The target is thiol peroxidase.

Target sequence: MNSVLFKGNKVNLKGNNIQVGDMAPNITLKAKDLSGVEIAPKGKTQIIISVPSLDTPVCATEAREFNKKAAASGVEVIVVSMDLPFAMGRFCSTEGIDNLTVASDFVSKEFGEKYGVLMADGPLEGILARAVFVVKDGVVAYKELVNEVTELPNMQALESFFGQSCGCGGCGCH

Starting binder sequence: NERAIAEEELKMQRKRARIQRAKGVFEEAIDRMQALVDRGEAAVEEEEDPEEKELLKSMLDNFKRQLRALKAQQNQ

The two are predicted to dock like this:
Amino acid sequence: MNSVLFKGNKVNLKGNNIQVGDMAPNITLKAKDLSGVEIAPKGKTQIIISVPSLDTPVCATEAREFNKKAAASGVEVIVVSMDLPFAMGRFCSTEGIDNLTVASDFVSKEFGEKYGVLMADGPLEGILARAVFVVKDGVVAYKELVNEVTELPNMQALESFFGQSCGCGGCGCH
Amino acid sequence: NERAIAEEELKMQRKRARIQRAKGVFEEAIDRMQALVDRGEAAVEEEEDPEEKELLKSMLDNFKRQLRALKAQQNQ
Repeated sequence: MNSVLFKGNKVNLKGNNIQVGDMAPNITLKAKDLSGVEIAPKGKTQIIISVPSLDTPVCATEAREFNKKAAASGVEVIVVSMDLPFAMGRFCSTEGIDNLTVASDFVSKEFGEKYGVLMADGPLEGILARAVFVVKDGVVAYKELVNEVTELPNMQALESFFGQSCGCGGCGCH
Repeated sequence: NERAIAEEELKMQRKRARIQRAKGVFEEAIDRMQALVDRGEAAVEEEEDPEEKELLKSMLDNFKRQLRALKAQQNQ
């Protein structure tokens, strides 16, 4: 059983506790325009972050930081939450966020359960914990489940995924 | 001519099915968002720490705005 903290209080998580090296669940979520967003397709690298509620101070700060990194690097970053698609679209418009893909898990519920980030009890029951996954060619290459939901993820740990030049062909850029 | 009638009936059936699914999805969204709001209101009421209470209110207000917008769309 996996868990996180909300202001120091234990919150149990529901779903699969996927780990680095596992095949990442391949699912389709709803974008802000209601089109499909494919999570973990083969042949792509994606940074996938989950947040409890996008239009709140900590989540907004996180989104702005990832938006900057995505703009500078061209890396595909997908933000997932239980916000409704229209609310995610309004947030992006208001905040000037145009380098992230926002995807709602509200209708399908698949991300929270298959990635094991759905909060199962406590005051935040039914929304997503804060997490970062990097998926390369359908395999989980990095995972951080942020222990305290109100804190930001470790942005330093992600720098190699944003700005890493492979340099040579030996680093597996293919 | 019989083929044309069958095609038109299939189009109408598909249209009705889309409308039914949209209504069901819309009603489910309202019910689930209402449950989130209700849980959030209870959590805010029970929380004694002012800082934690404010964090919970921030999330509650976000989902309340979404619920209000969703209900307004239902009345269209």

All structures, and all judgments of whether a mutation strengthens, weakens or preserves binding, are computed rather than measured.

## Variant R32M

With R32M, in helix 2 of the binder, computed binding goes down sharply. The arginine hydrogen-bonds to the backbone of target F106 and lies against F106 and K109. Methionine cannot donate that bond, which may account for the loss, although the variant cannot be placed reliably on the target. The starting design remains the incumbent.

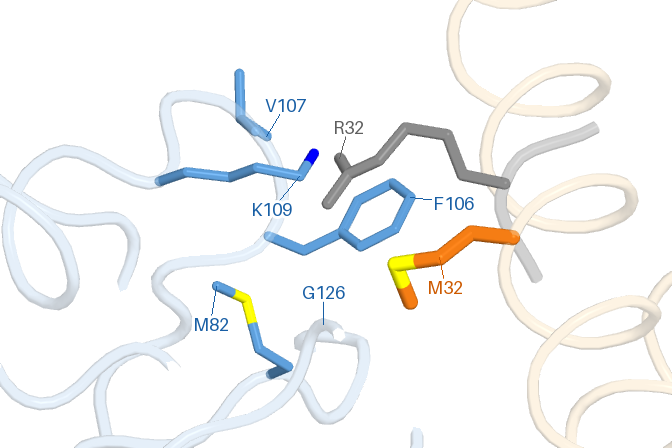
R32M near target F106, V107 and K109, with the old side chain in gray, the new one in orange and target residues in blue. These views use one predicted model apiece and draw its polar contacts as dashes; some don't hold up in repeat predictions, and the text doesn't count them.

## Variant N62H

N62H, in helix 3, ranks lower than the incumbent. Binder N62 forms hydrogen bonds with target S53 and D83, and a bulkier histidine ring probably cannot reproduce the geometry of its small amide. The modelled complex is too uncertain to show what histidine does instead.

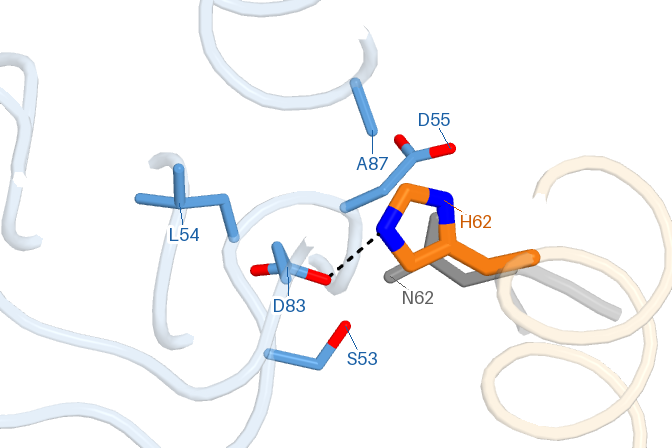
N62H beside target S53, D55 and D83.

## Variant R65I

Computed binding holds level with R65I, and the mutation is not retained. In helix 3, the arginine forms a salt bridge with target D55 but also sits near the positively charged target R90, whereas isoleucine makes no lasting contact. Losing an attraction and a repulsion together may leave little net change.

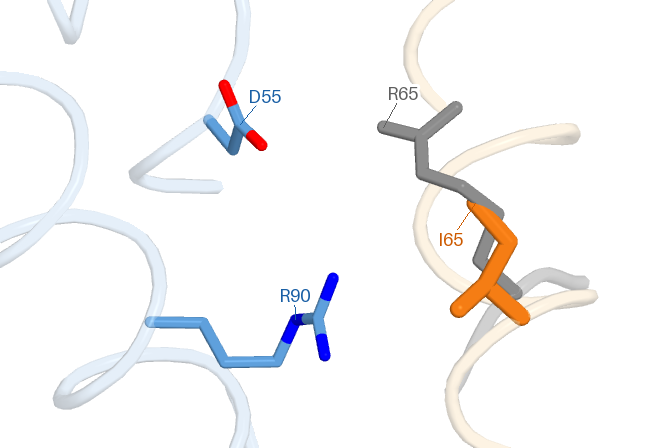
R65I with target D55 and R90.

## Variant N62Y

The N62Y variant ranks far lower than the incumbent. No dependable arrangement of the complex emerges once tyrosine replaces the asparagine that bonds to target S53 and D83. Taken with N62H, this suggests a confined polar site, where the larger ring is the more disruptive.

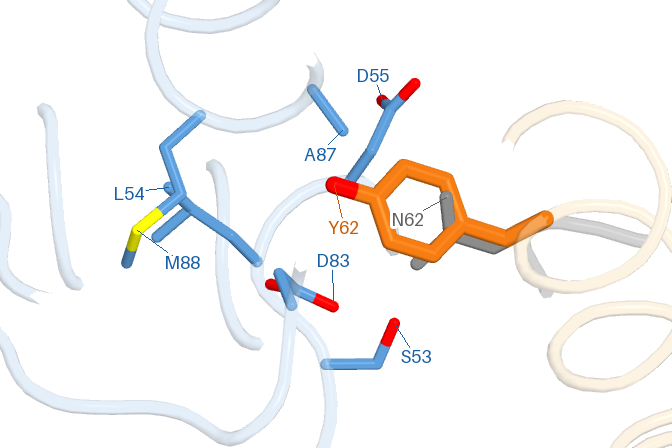
N62Y among target S53, D55, D83 and A87.

## Variant E52Y

Computed binding goes up markedly with E52Y, and this variant becomes the incumbent. The glutamate, in helix 3, rests only against target K7, while tyrosine keeps that contact and reaches target F6 and T150. Its ring plausibly covers nonpolar surface that a carboxylate suits poorly. Elsewhere, binder E47 gains a salt bridge with target K7 and binder S58 meets target T56, so some of the benefit may be indirect.

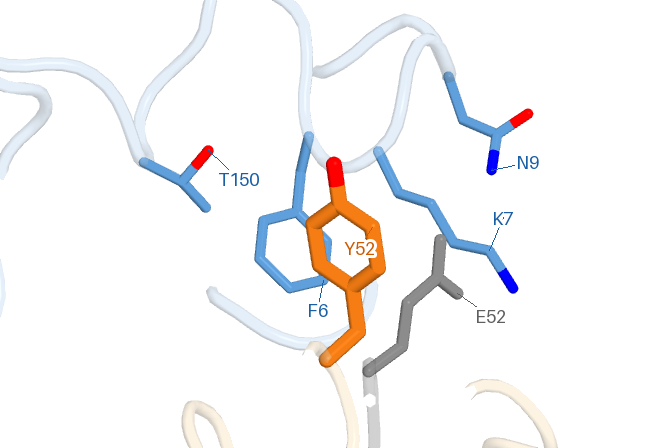
E52Y with target F6, K7, N9 and T150.

## Variant F63L

Added to E52Y, the helix 3 mutation F63L ranks lower and is discarded. Phenylalanine fits against target S53, D83 and I127, but leucine has no persistent partner, which suggests that hydrophobicity without the ring's reach and shape is insufficient. Binder S58 also loses target T56, and gains such as a salt bridge between binder R39 and target E125 do not compensate.

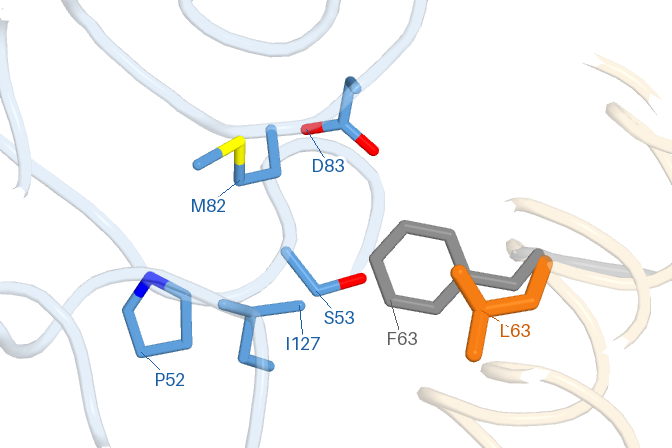
F63L near target S53, D83 and I127.

## Variant E47Y

E47Y, in the loop before helix 3, brings computed binding down. The glutamate's salt bridge and packing with target K7 give way to a tyrosine contact with target P123. Other contacts shift as well: binder R39 loses its hydrogen bond to the backbone of target E125, and binder Y52 exchanges target T150 for N9. The lost charge pair, the wider rearrangement or both could be responsible, and E47 stays.

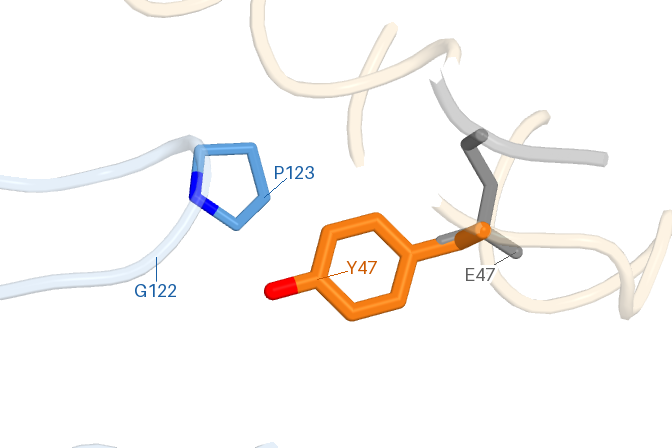
E47Y near target G122 and P123, with the old binder superimposed on the new pose.

## Variant Q66V

A steep fall in computed binding follows Q66V. From helix 3, the glutamine hydrogen-bonds to target D83 and the backbone of L84, and also contacts target A87. Valine is shorter and has no polar group, so it presumably removes an important anchor, though the variant yields no trustworthy model of the complex.

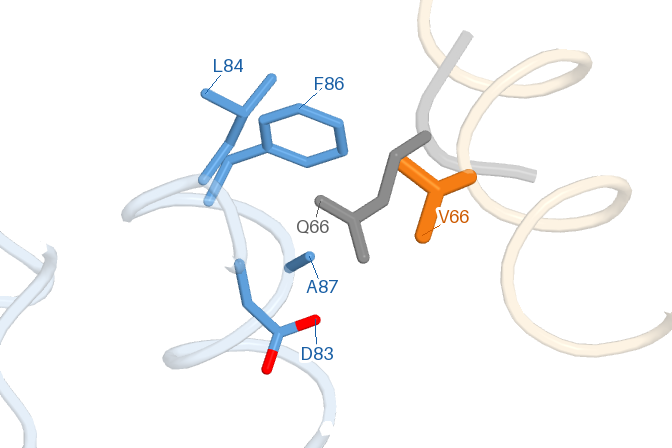
Q66V beside target D83, L84, F86 and A87.

## Variant L55F

L55F ranks higher, making E52Y+L55F the incumbent. Leucine at this helix 3 position touches only target T150, whereas phenylalanine also reaches target F6, V58 and L124. The larger ring appears to fill this hydrophobic patch more completely. One turn along the helix, binder M59 gains contacts with target L124 and I127.

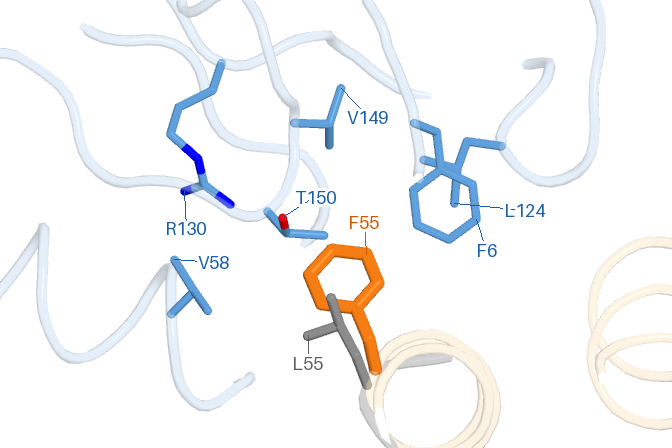
L55F among target F6, V58, L124 and T150.

## Variant R32K

R32K leaves the ranking essentially unchanged, and arginine is kept. Lysine still lies against target F106, but bonds to the backbone of target V107 in place of F106 and no longer approaches target K109. The contrast with methionine, tested in the starting design, suggests that this position needs a long, positively charged hydrogen-bond donor.

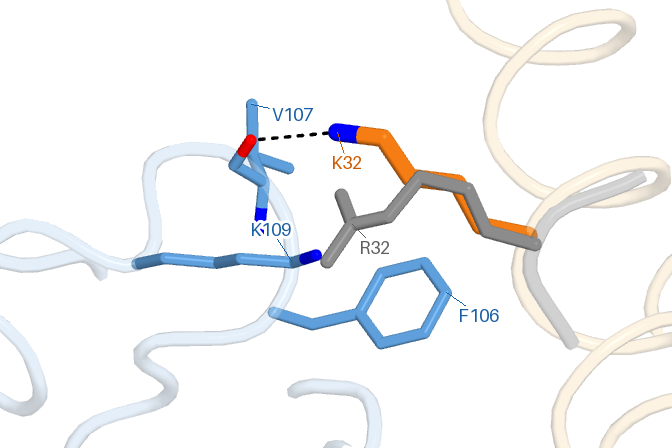
R32K with target F106, V107 and K109.

## Variant F55W

The F55W variant ranks alongside the incumbent without replacing it. Tryptophan preserves the contacts with target F6, L124 and T150 while trading V58 for V149. The patch seems to accept either aromatic side chain, with no further reward for the extra size.

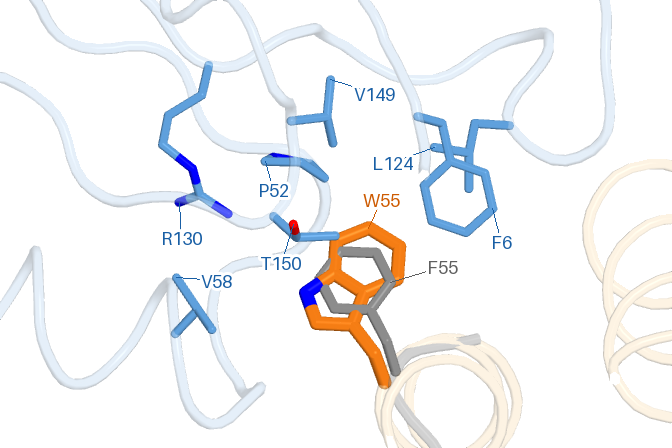
F55W among target F6, V58, L124, V149 and T150.

## Variant Q73M

Q73M, near the end of helix 3, has no clear effect on computed binding and is set aside. Glutamine only grazes target F86, while methionine settles against it. The closer contact may count for little because it lies at the edge of the interface.

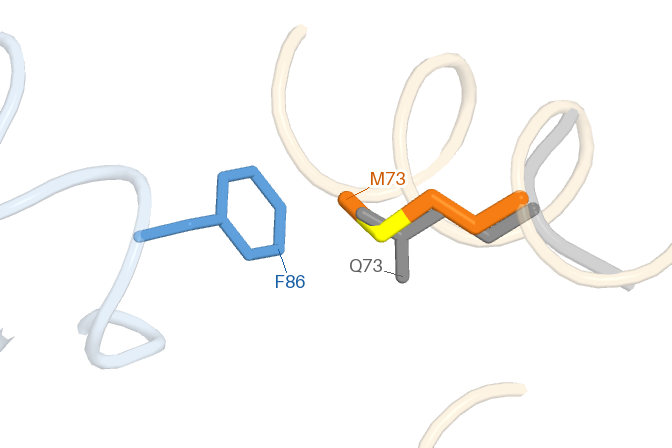
Q73M next to target F86.

## Variant M33I

With M33I, in helix 2, computed binding stays about where it was, so the incumbent stands. Isoleucine contacts target L84 and F106 just as methionine does. This nonpolar surface apparently accommodates either a branched or a flexible hydrophobic side chain.

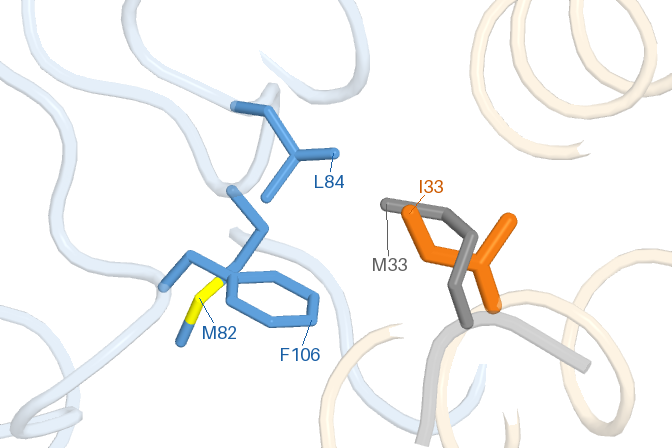
M33I near target M82, L84 and F106.

## Variant R16F

R16F ranks far higher and joins E52Y+L55F in the incumbent. The arginine, in helix 1, has no stable contact with the target, but phenylalanine nestles among target L34, L84, P85, F86 and V107. This hydrophobic cluster is likely a much better match for a ring than for a charged group.

More of helix 1 also engages, with binder I5 meeting target S93 and T94, and binder E9 meeting target R90. The gain comes despite the loss of the salt bridge between binder R65 and target D55, consistent with the earlier tolerance of R65I.

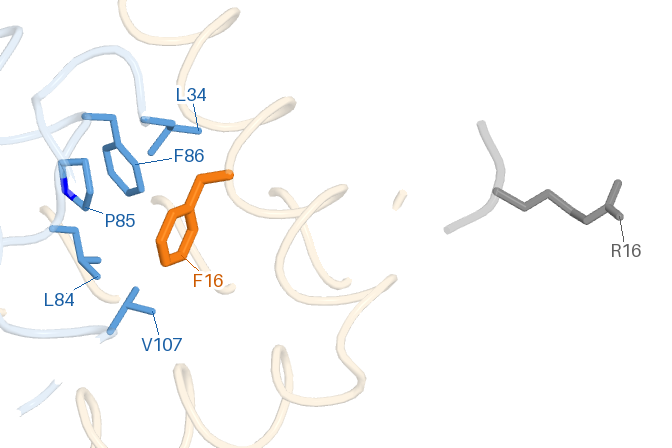
R16F among target L34, L84, P85, F86 and V107, with the old binder superimposed on the new pose.

## Variant S58V

Computed binding is much the same after S58V, which is not carried forward. Serine and valine at this helix 3 position both lie against target T56 and P57, so the hydroxyl seems dispensable. Nearby, binder L56 gains target L124 while binder F55 loses target V58, changes that may offset each other.

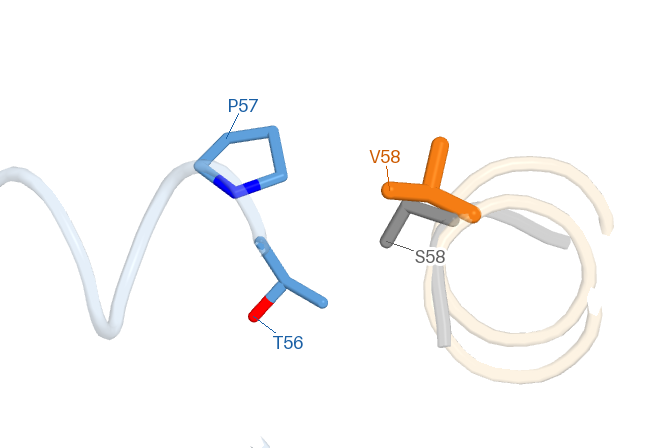
S58V beside target T56 and P57.

## Variant L36Q

L36Q, in helix 2, ranks about level with the incumbent, which is retained. Leucine contacts target G126 and I127; glutamine keeps I127 and hydrogen-bonds to the backbone of target E125. The polar bond may simply make up for the lost packing along this target loop.

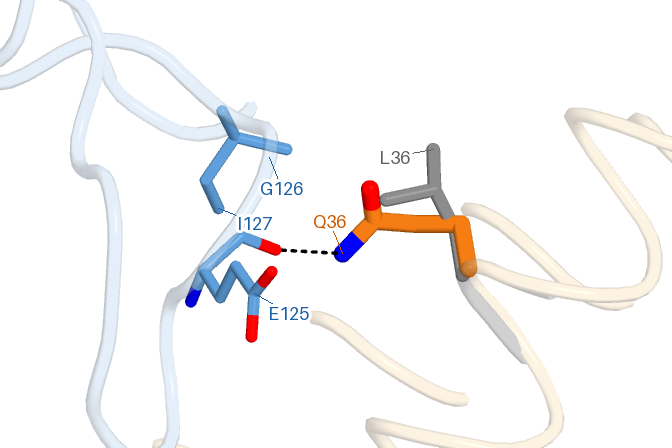
L36Q with target E125, G126 and I127.

## The resulting design and the target's preferences

The best design overall is R16F+E52Y+L55F, which ranks far higher than the start and has a confidently predicted interface.

Its sequence is: NERAIAEEELKMQRKFARIQRAKGVFEEAIDRMQALVDRGEAAVEEEEDPEYKEFLKSMLDNFKRQLRALKAQQNQ

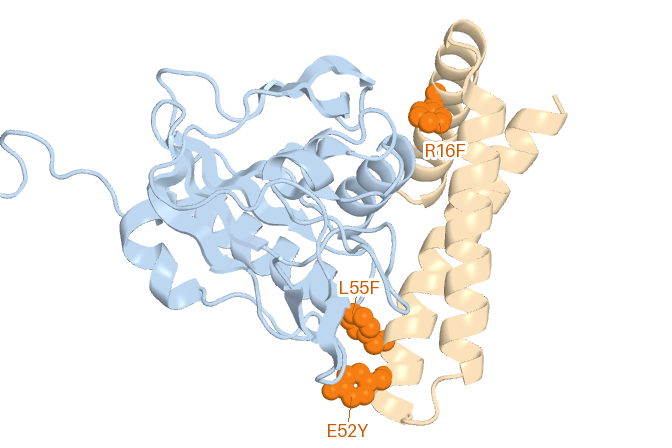
The whole final complex, with the target in pale blue, the binder in pale orange and the side chains that differ from the start as orange spheres.

The predictions favor a binder that places aromatic side chains on the hydrophobic patches flanking a polar center. On one side, binder F16 occupies the target cluster of L34, L84, P85, F86 and V107. On the other, binder Y52 and F55 cover target F6 and T150, with F55 extending to L124; tryptophan serves about equally at position 55. Between them, the amides of binder N62 and Q66 supply hydrogen bonds around target D83, and the ring of binder F63 lies against target S53 and I127. The models also prefer arginine or lysine at binder position 32, bonding to the target backbone at F106 or V107, and glutamate at binder position 47, paired with target K7.

The changes to avoid, by the same predictions, are rings at binder position 62, a short nonpolar residue at 66, a smaller aliphatic residue at 63, removal of the donor at 32 and exchange of the acid at 47 for tyrosine. Binder positions 33, 36, 58, 65 and 73 each tolerate the one alternative tested, without benefit. Computed binding is best served by keeping the polar anchors intact while fitting aromatic rings to the nonpolar surface around them.